Side-chain replacements in a minibinder for gamma-soluble NSF attachment protein

The target was gamma-soluble NSF attachment protein from Endopterygota, possibly a single domain of it.

Target sequence: MSKIEEANEHIRQAEKALKLTFLKWRPDYEVAADEYSHAATCFRIAKSYAQCKDCLVKAADCYKQTKAWFHAAKSIEQALVICKEMGDLSEISKLAHSACSLFQQHGSPESGVTALDKAAKMLEATQPQQALELFKRAADIIMVGPAVLCHKSKQIITKI

Starting binder sequence: EDEEDEEERELDKILAVLKALAFALDDDEDNEYARRFFSFLLKIYKIYYKLYKKEKKKKKKKR

A model of the two together, with the target as the first chain:
């Protein structure tokens, strides 16, 4: 009994770290995030993808509480990949926008662009409207950063 | 009919302009962000063209 039991033990440890007691004034979000990440790895190996995704989202929430924006974004990015593995594309756009915002909050807009690009490629064939919106956001982020872009290119994006 | 051909030619012109801009910026490392931007414009354009053809096909079937 193996990866599933191992994952559930990690979840138990994460929940323990978040529990408040008389002697514990704040949840230990750092420990919980690490335990949820380990649980996610165990569920991924066991191909229990729905539970893997849930753990990754919980890890991201814990990382947000400690202002670890980069790690929160990376956890959401991993959840994107798991959604693709499940064949469930319904949340990919939402997760991609969330990861991008977290990367921007960290100060790494380039990582946000990469996350948007990855997600848009996953959606391109079956959900082209959502892929279009993700690519538009990526282009917007690049356009605001570097001062190389001409006014004409901006008009083309707006028209499309 | 002629409007559809004209629109397709306009879309082809936009694609040609985007490719020319990407080529003009290809050798300049300071323009890496511009190159990436036009790469995304090409991706956006391809999706838009696909959606445009799908919508046009619907209109013809409705008639």
């Amino acid at each position: 009994m193996s990866k599933i039991e191992e994952a559930n033990e990690h979840i138990r440890q994460a929940e323990k770290a978040l529990k408040l007691t008389f002697l514990k004034w704040r949840p230990d979000y750092e420990v919980a995030a690490d335990e949820y990440s380990h649980a996610a790895t165990c569920f991924r190996i066991a191909k229990s993808y729905a539970q893997c995704k849930d753990c990754l989202v919980k890890a991201a929430d814990c990382y947000k509480q400690t202002k670890a924006w980069f790690h929160a974004a990376k956890s959401i990015e991993q959840a994107l990949v798991i959604c693709k593995e499940m064949g469930d594309l319904s949340e990919i756009s939402k997760l991609a926008h969330s990861a991008c915002s977290l990367f921007q909050q960290h100060g790494s807009p380039e990582s946000g662009v990469t996350a948007l690009d990855k997600a848009a490629k996953m959606l391109e064939a079956t959900q082209p409207q959502q892929a279009l919106e993700l690519f538009k956001r990526a282009a917007d982020i690049i356009m605001v950063g570097p001062a190389v872009l001409c006014h004409k290119s901006k008009q083309i994006i707006t028209k499309i | 009919e002629d409007e559809e051909d004209e629109e397709e030619r306009e879309l082809d012109k936009i694609l040609a302009v985007l490719k020319a801009l990407a080529f003009a910026l290809d050798d300049d490392e300071d323009n890496e962000y511009a190159r990436r931007f036009f790469s995304f414009l090409l991706k956006i354009y391809k999706i838009y063209y696909k959606l445009y053809k799908k919508e046009k096909k619907k209109k013809k079937k409705k008639r």

All structures and outcomes described here were computed, and none was measured.

The first step combined Phe40→Arg and Lys43→Met in the binder's second helix. The starting design could not be placed reliably on the target, so neither old residue had known contacts. Our model estimated that the pair diminished binding. The variant's placement was equally uncertain, leaving no structural explanation, and the starting design remained the running best.

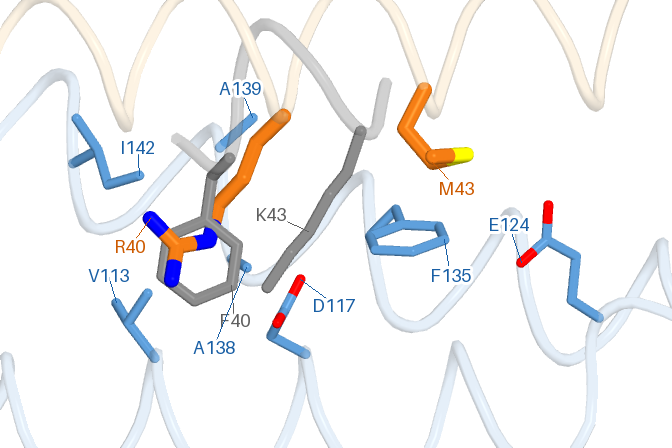
Phe40→Arg and Lys43→Met near target Glu124, Phe135 and Ile142, with old side chains in gray, new ones in orange and target residues in blue. Each close-up shows one of several predicted models, with close polar atoms joined by dashes; a bond that most other predictions lack is treated as absent in the text.

The second step made Phe37→Ser and Leu41→Ala in the same helix, again at positions without known partners. Predicted binding was about on par with that of the running best. Ser37 lay against target Ile157, while Ala41 found no lasting contact. Matching so uncertain a design revealed little about either position, and neither replacement was kept.

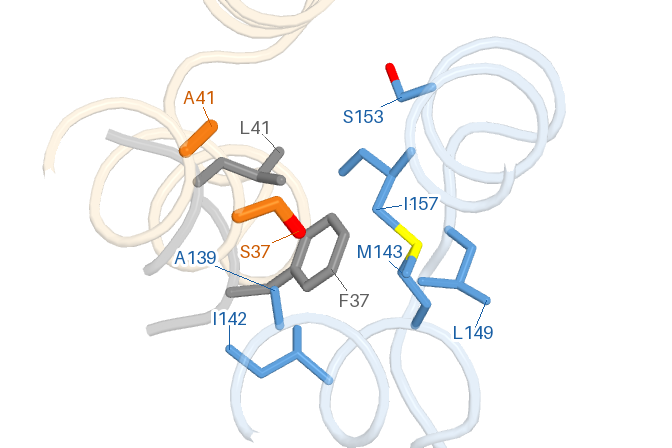
Phe37→Ser and Leu41→Ala near target Ile142, Met143 and Ile157.

Next came Ala24→Met in the binder's first helix and Lys59→Glu in its second, where the old contacts were likewise unknown. Once these were introduced, the modelled interaction strengthened, and both were carried forward. Met24 grazed target Lys152 and Ser153, whereas Glu59 had no consistent partner. The longer nonpolar side chain may have offered a foothold, but its effect could not be separated from that of the charge reversal.

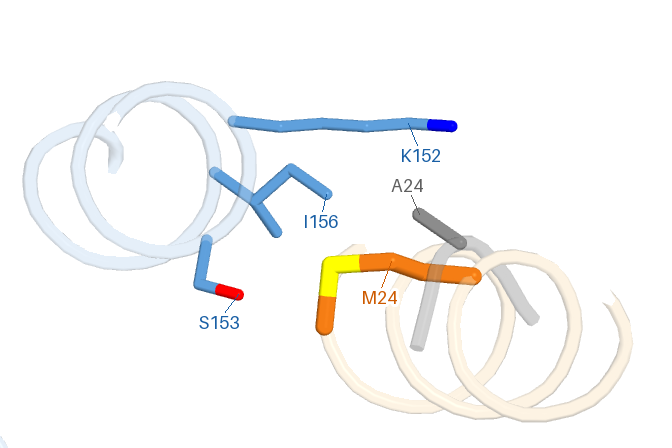
Ala24→Met near target Lys152, Ser153 and Ile156, with the old binder laid onto the new pose.

The fourth step introduced Phe37→Leu and Phe40→Ile. Binder Phe37 had rested on target Ala139, Met143 and Ile157, and Phe40 on Val113, Asp117, Phe135, Ala138 and Ile142. The variant was expected to bind more strongly and became the running best. Leu37 kept its predecessor's partners and added Ile142, while Ile40 settled on Phe135, Ala138 and Ala139. Binder Arg36 gained contact with target Val113 and a hydrogen bond to Thr114, although binder Ile47 left target Glu124. Together, the smaller aliphatic groups probably fitted this nonpolar surface better than the rings had.

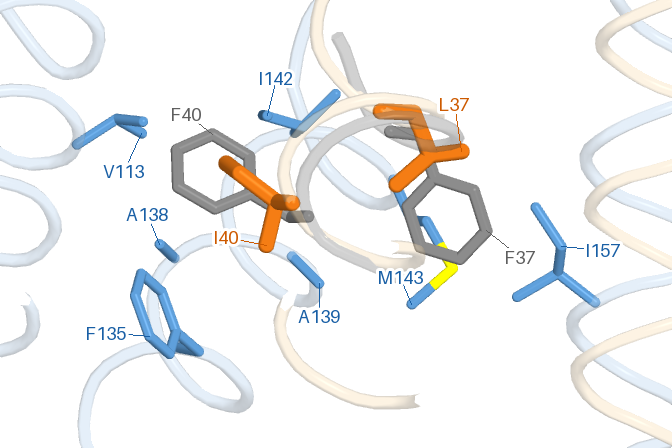
Phe37→Leu and Phe40→Ile near target Phe135, Ala139, Ile142 and Met143.

Leu37→Asn then altered the binder side chain lying on target Ala139, Ile142, Met143 and Ile157. The complex was predicted to bind far less tightly than the running best, and no reliable placement survived. Asparagine is close to leucine in size, but its amide needs hydrogen-bonding partners that these hydrocarbon and thioether side chains could hardly supply. That mismatch was the likely cause, and Leu37 stayed.

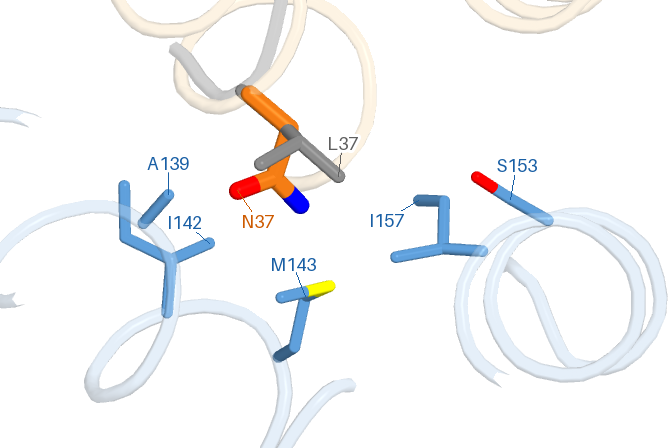
Leu37→Asn near target Ala139, Ile142, Met143 and Ile157, with the variant laid onto the earlier design's pose.

The sixth step, Asn31→Ala, concerned the loop between the binder's helices, where the asparagine had no persistent contact with the target. When it was introduced, computed binding was weakened. Ala31 had no partner either, so the contacts did not explain the loss. Asparagine often stabilizes turns and helix ends, and it may have done so here. It was retained.

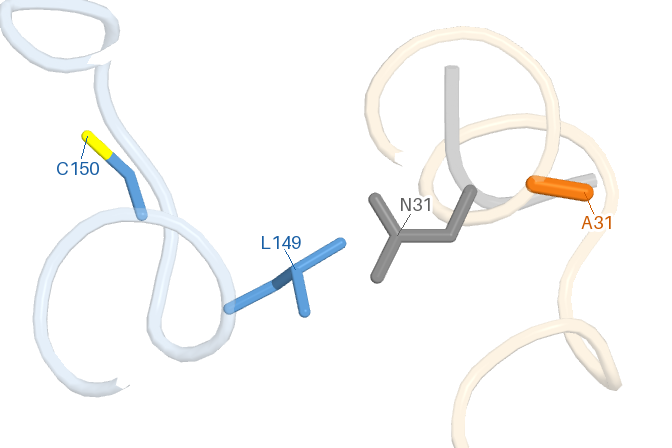
Asn31→Ala near target Leu149 and Cys150.

Val17→Arg changed a residue of the binder's first helix that had touched target Ile156 and Ile157. Our model estimated that it boosted binding, and it joined the running best. Arg17 lay along target Met143, Ile157 and Ile160 and formed hydrogen bonds to the backbone of Ile157 and Ile160. Binder Leu21 also reached Ile157, and Met24 reached both Ile156 and Ile157. Arginine plausibly suited the site because its aliphatic stem could cover nonpolar side chains while its guanidinium group bonded to carbonyls at the end of the target's chain.

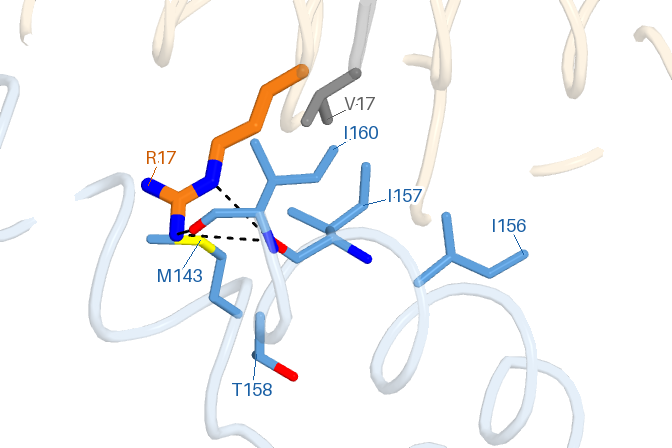
Val17→Arg near target Met143, Ile156, Ile157 and Ile160.

The eighth step paired Arg36→His with Leu37→Ile. Binder Arg36 had formed a salt bridge with target Glu110, touched Val113 and hydrogen-bonded to Thr114, while Leu37 sat on Ala139, Ile142 and Met143. Predicted binding was far worse than that of the running best, and the binder could no longer be positioned with confidence. Histidine may have been too short for arginine's polar contacts, or the β-branched isoleucine the wrong shape for leucine's site. Either could have been responsible, and both were discarded.

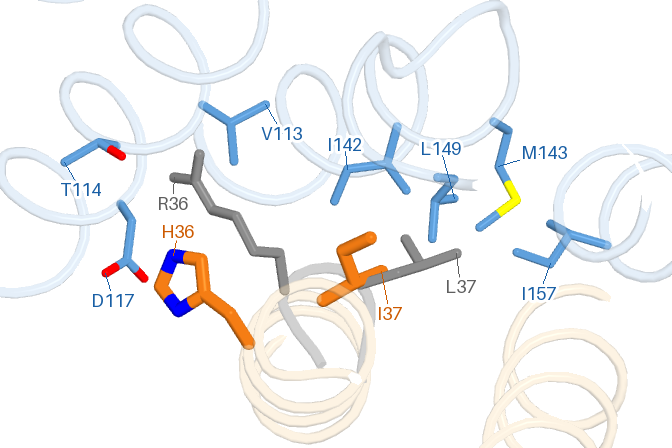
Arg36→His and Leu37→Ile near target Val113, Thr114, Ile142 and Met143.

Ile44→Val removed a methylene group from a residue of the binder's second helix that met target Leu132, Phe135 and Lys136. With it in place, the modelled interaction strengthened, and the replacement was kept. Val44 had the same partners, but binder Leu41 now touched target Ala139, and binder Tyr33 hydrogen-bonded to the backbone of target Met143. The smaller side chain perhaps let the helix seat more closely along its length.

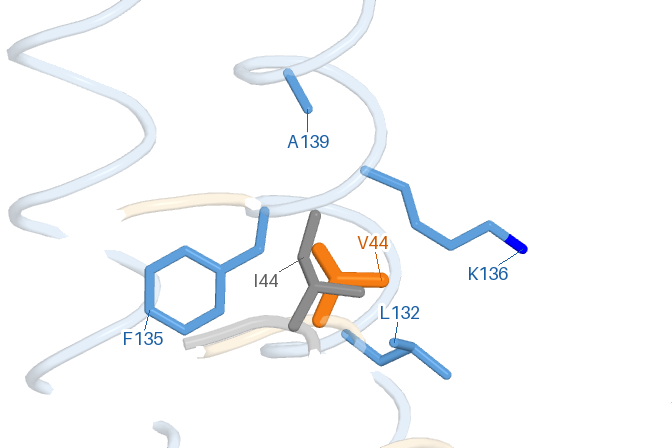
Ile44→Val near target Leu132, Phe135, Lys136 and Ala139.

Farther along that helix, Leu51→Phe enlarged a side chain resting on target Pro128 and Gln129. The variant was expected to bind about as well as the running best. Phe51 preserved those contacts and extended to Leu132. The site apparently had room for a ring but offered little reward for the extra surface, and Leu51 remained.

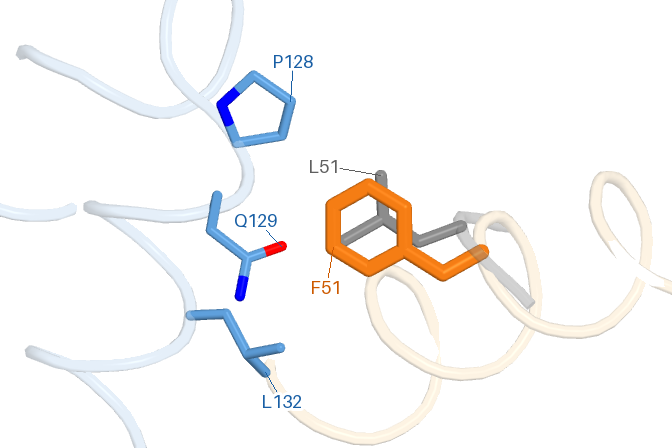
Leu51→Phe near target Pro128, Gln129 and Leu132.

The eleventh step was Arg36→Thr. By then, binder Arg36 only brushed target Glu110, Val113, Thr114 and Ile142. The complex was predicted to bind about as tightly as the running best, and the replacement was not adopted. Thr36 leaned on Ile142, and binder Tyr33 lost its backbone hydrogen bond to target Met143. Neither the arginine nor that bond therefore seemed essential. This cast suspicion on Leu37→Ile in the eighth step, although histidine at position 36 was never tested alone.

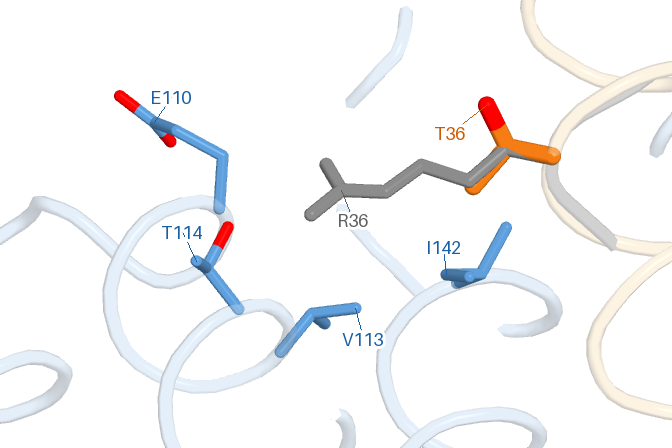
Arg36→Thr near target Glu110, Val113, Thr114 and Ile142.

Met24→Glu placed a charge in the binder's first helix, where methionine had covered target Ser153, Ile156 and Ile157. When it was introduced into the running best, computed binding was weakened. Glu24 held only Ile156, binder Lys13 left target Ile160, and binder Arg17 lost its backbone hydrogen bonds. A carboxylate was probably ill suited to the isoleucines, and its presence seemed to loosen contacts farther along the helix. Met24 was retained.

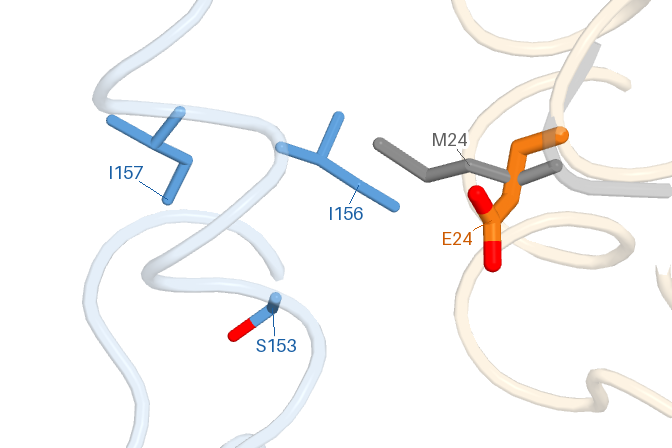
Met24→Glu near target Ser153, Ile156 and Ile157.

Lys13→Glu and Lys61→Ala followed. Binder Lys13 had touched target Ile160, while Lys61, in the binder's tail, had no regular partner. Our model estimated that the pair left binding essentially unchanged. Glu13 only skimmed Ile160 and Ala61 stayed free, suggesting that the contact at position 13 was peripheral. Neither replacement was carried forward.

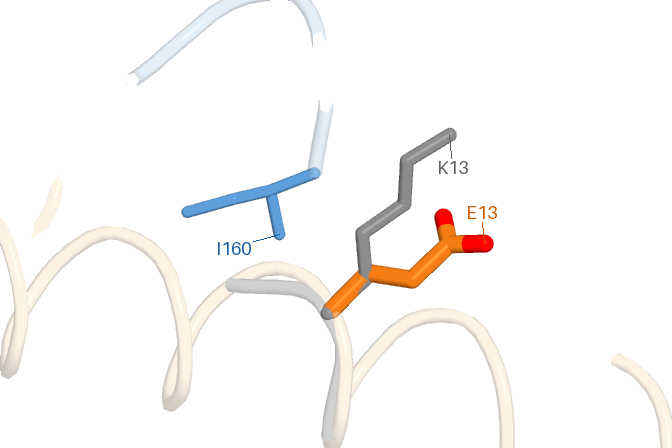
Lys13→Glu beside target Ile160.

The fourteenth step joined Asn31→His in the loop with Ala34→Leu early in the second helix. Binder Asn31 now hydrogen-bonded to target Ser153, and Ala34 had no stable contact. Predicted binding was far worse than that of the running best, which stood. Leu34 met target His151, and His31 grazed it. Binder Ala16 gained target Ile160 and binder Tyr33 gained Val148, but Tyr33 lost Ile142 and its bond to Met143, and binder Arg17 lost its packing against Ile157. The added bulk may have displaced this end of the binder, though neither replacement could be blamed alone.

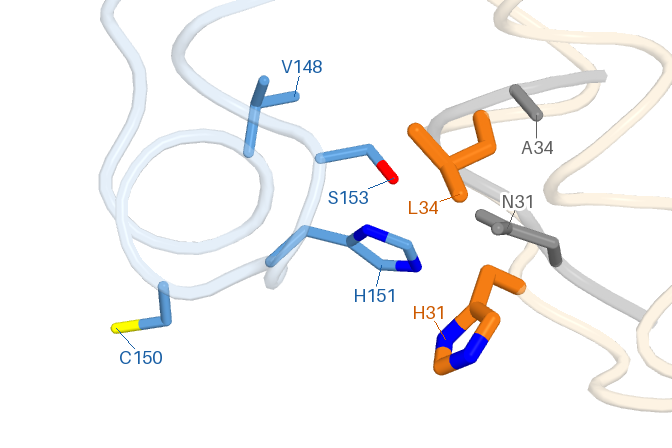
Asn31→His and Ala34→Leu near target Val148, Cys150, His151 and Ser153.

Glu10→Ala and Phe23→Glu changed residues of the binder's first helix that made no sustained contact with the target. Once they were introduced, the modelled interaction persisted much as before. The new side chains also lacked partners, as would be expected of positions outside the interface, and the running best was unchanged.

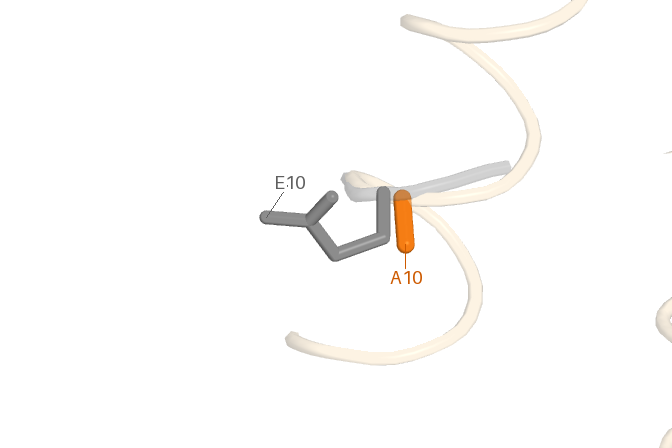
Glu10→Ala, with no target residue close enough to be drawn.

Ala20→Glu was then combined with Leu51→Arg. Binder Ala20 had lightly touched target Ile157 and Ile160, and Leu51 had rested on Pro128 and Gln129. The variant was expected to bind far more weakly than the running best and was set aside. Arg51 hydrogen-bonded to Gln129, while Glu20 found no steady partner. Binder Lys13 lost target Ile160, and binder Arg17 lost Met143 and its bond to the Ile157 backbone. These losses clustered near position 20, hinting at disruption by the glutamate, but the loss of leucine's packing may also have contributed.

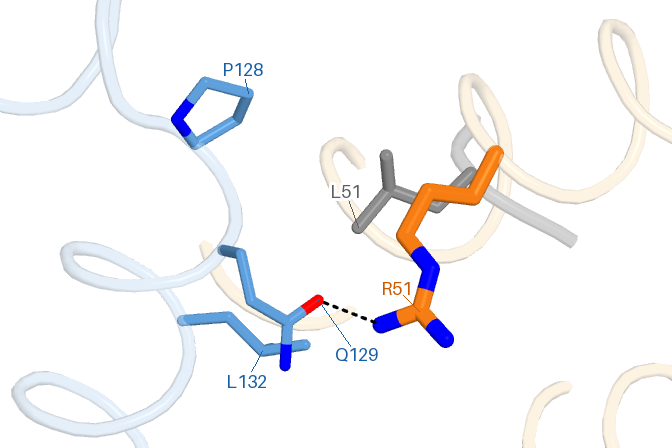
Leu51→Arg near target Pro128, Gln129 and Leu132.

The best design overall was the one reached in the ninth step, carrying Val17→Arg, Ala24→Met, Phe37→Leu, Phe40→Ile, Ile44→Val and Lys59→Glu. It had a confidently modelled interface and was predicted to bind far better than the starting design.

Final binder sequence: EDEEDEEERELDKILARLKALAFMLDDDEDNEYARRLFSILLKVYKIYYKLYKKEKKKEKKKR

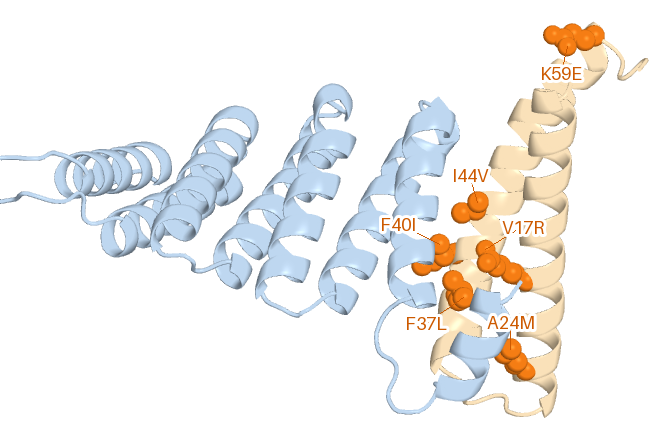
The whole final complex, with the target in pale blue, the binder in pale orange and side chains that differ from the start as orange spheres.

Taken together, the predictions favored a nonpolar face on the binder's second helix, running along the target from Pro128 to Met143. Its middle preferred aliphatic side chains of modest size: leucine at binder position 37, isoleucine at 40 and valine at 44. Binder Leu41, Ile47, Tyr48 and Leu51 extended that face, with phenylalanine tolerated at 51. Binder Tyr33 covered target Ile142, Met143 and the stretch from Ala147 to Lys154, and binder Lys43 formed a salt bridge with target Glu124, although neither was tested alone. On the first helix, the predictions favored arginine at 17 to bond with the target's terminal backbone and methionine at 24 against target Ile156 and Ile157. In the loop they favored asparagine at 31.

Binder positions 10, 13, 23, 36 and 61 appeared more permissive. The predictions argued against asparagine at 37, glutamate at 24 and alanine at 31. They also disfavored, though only as pairs, histidine at 36 with isoleucine at 37, larger residues at 31 and 34, and new charges at 20 and 51.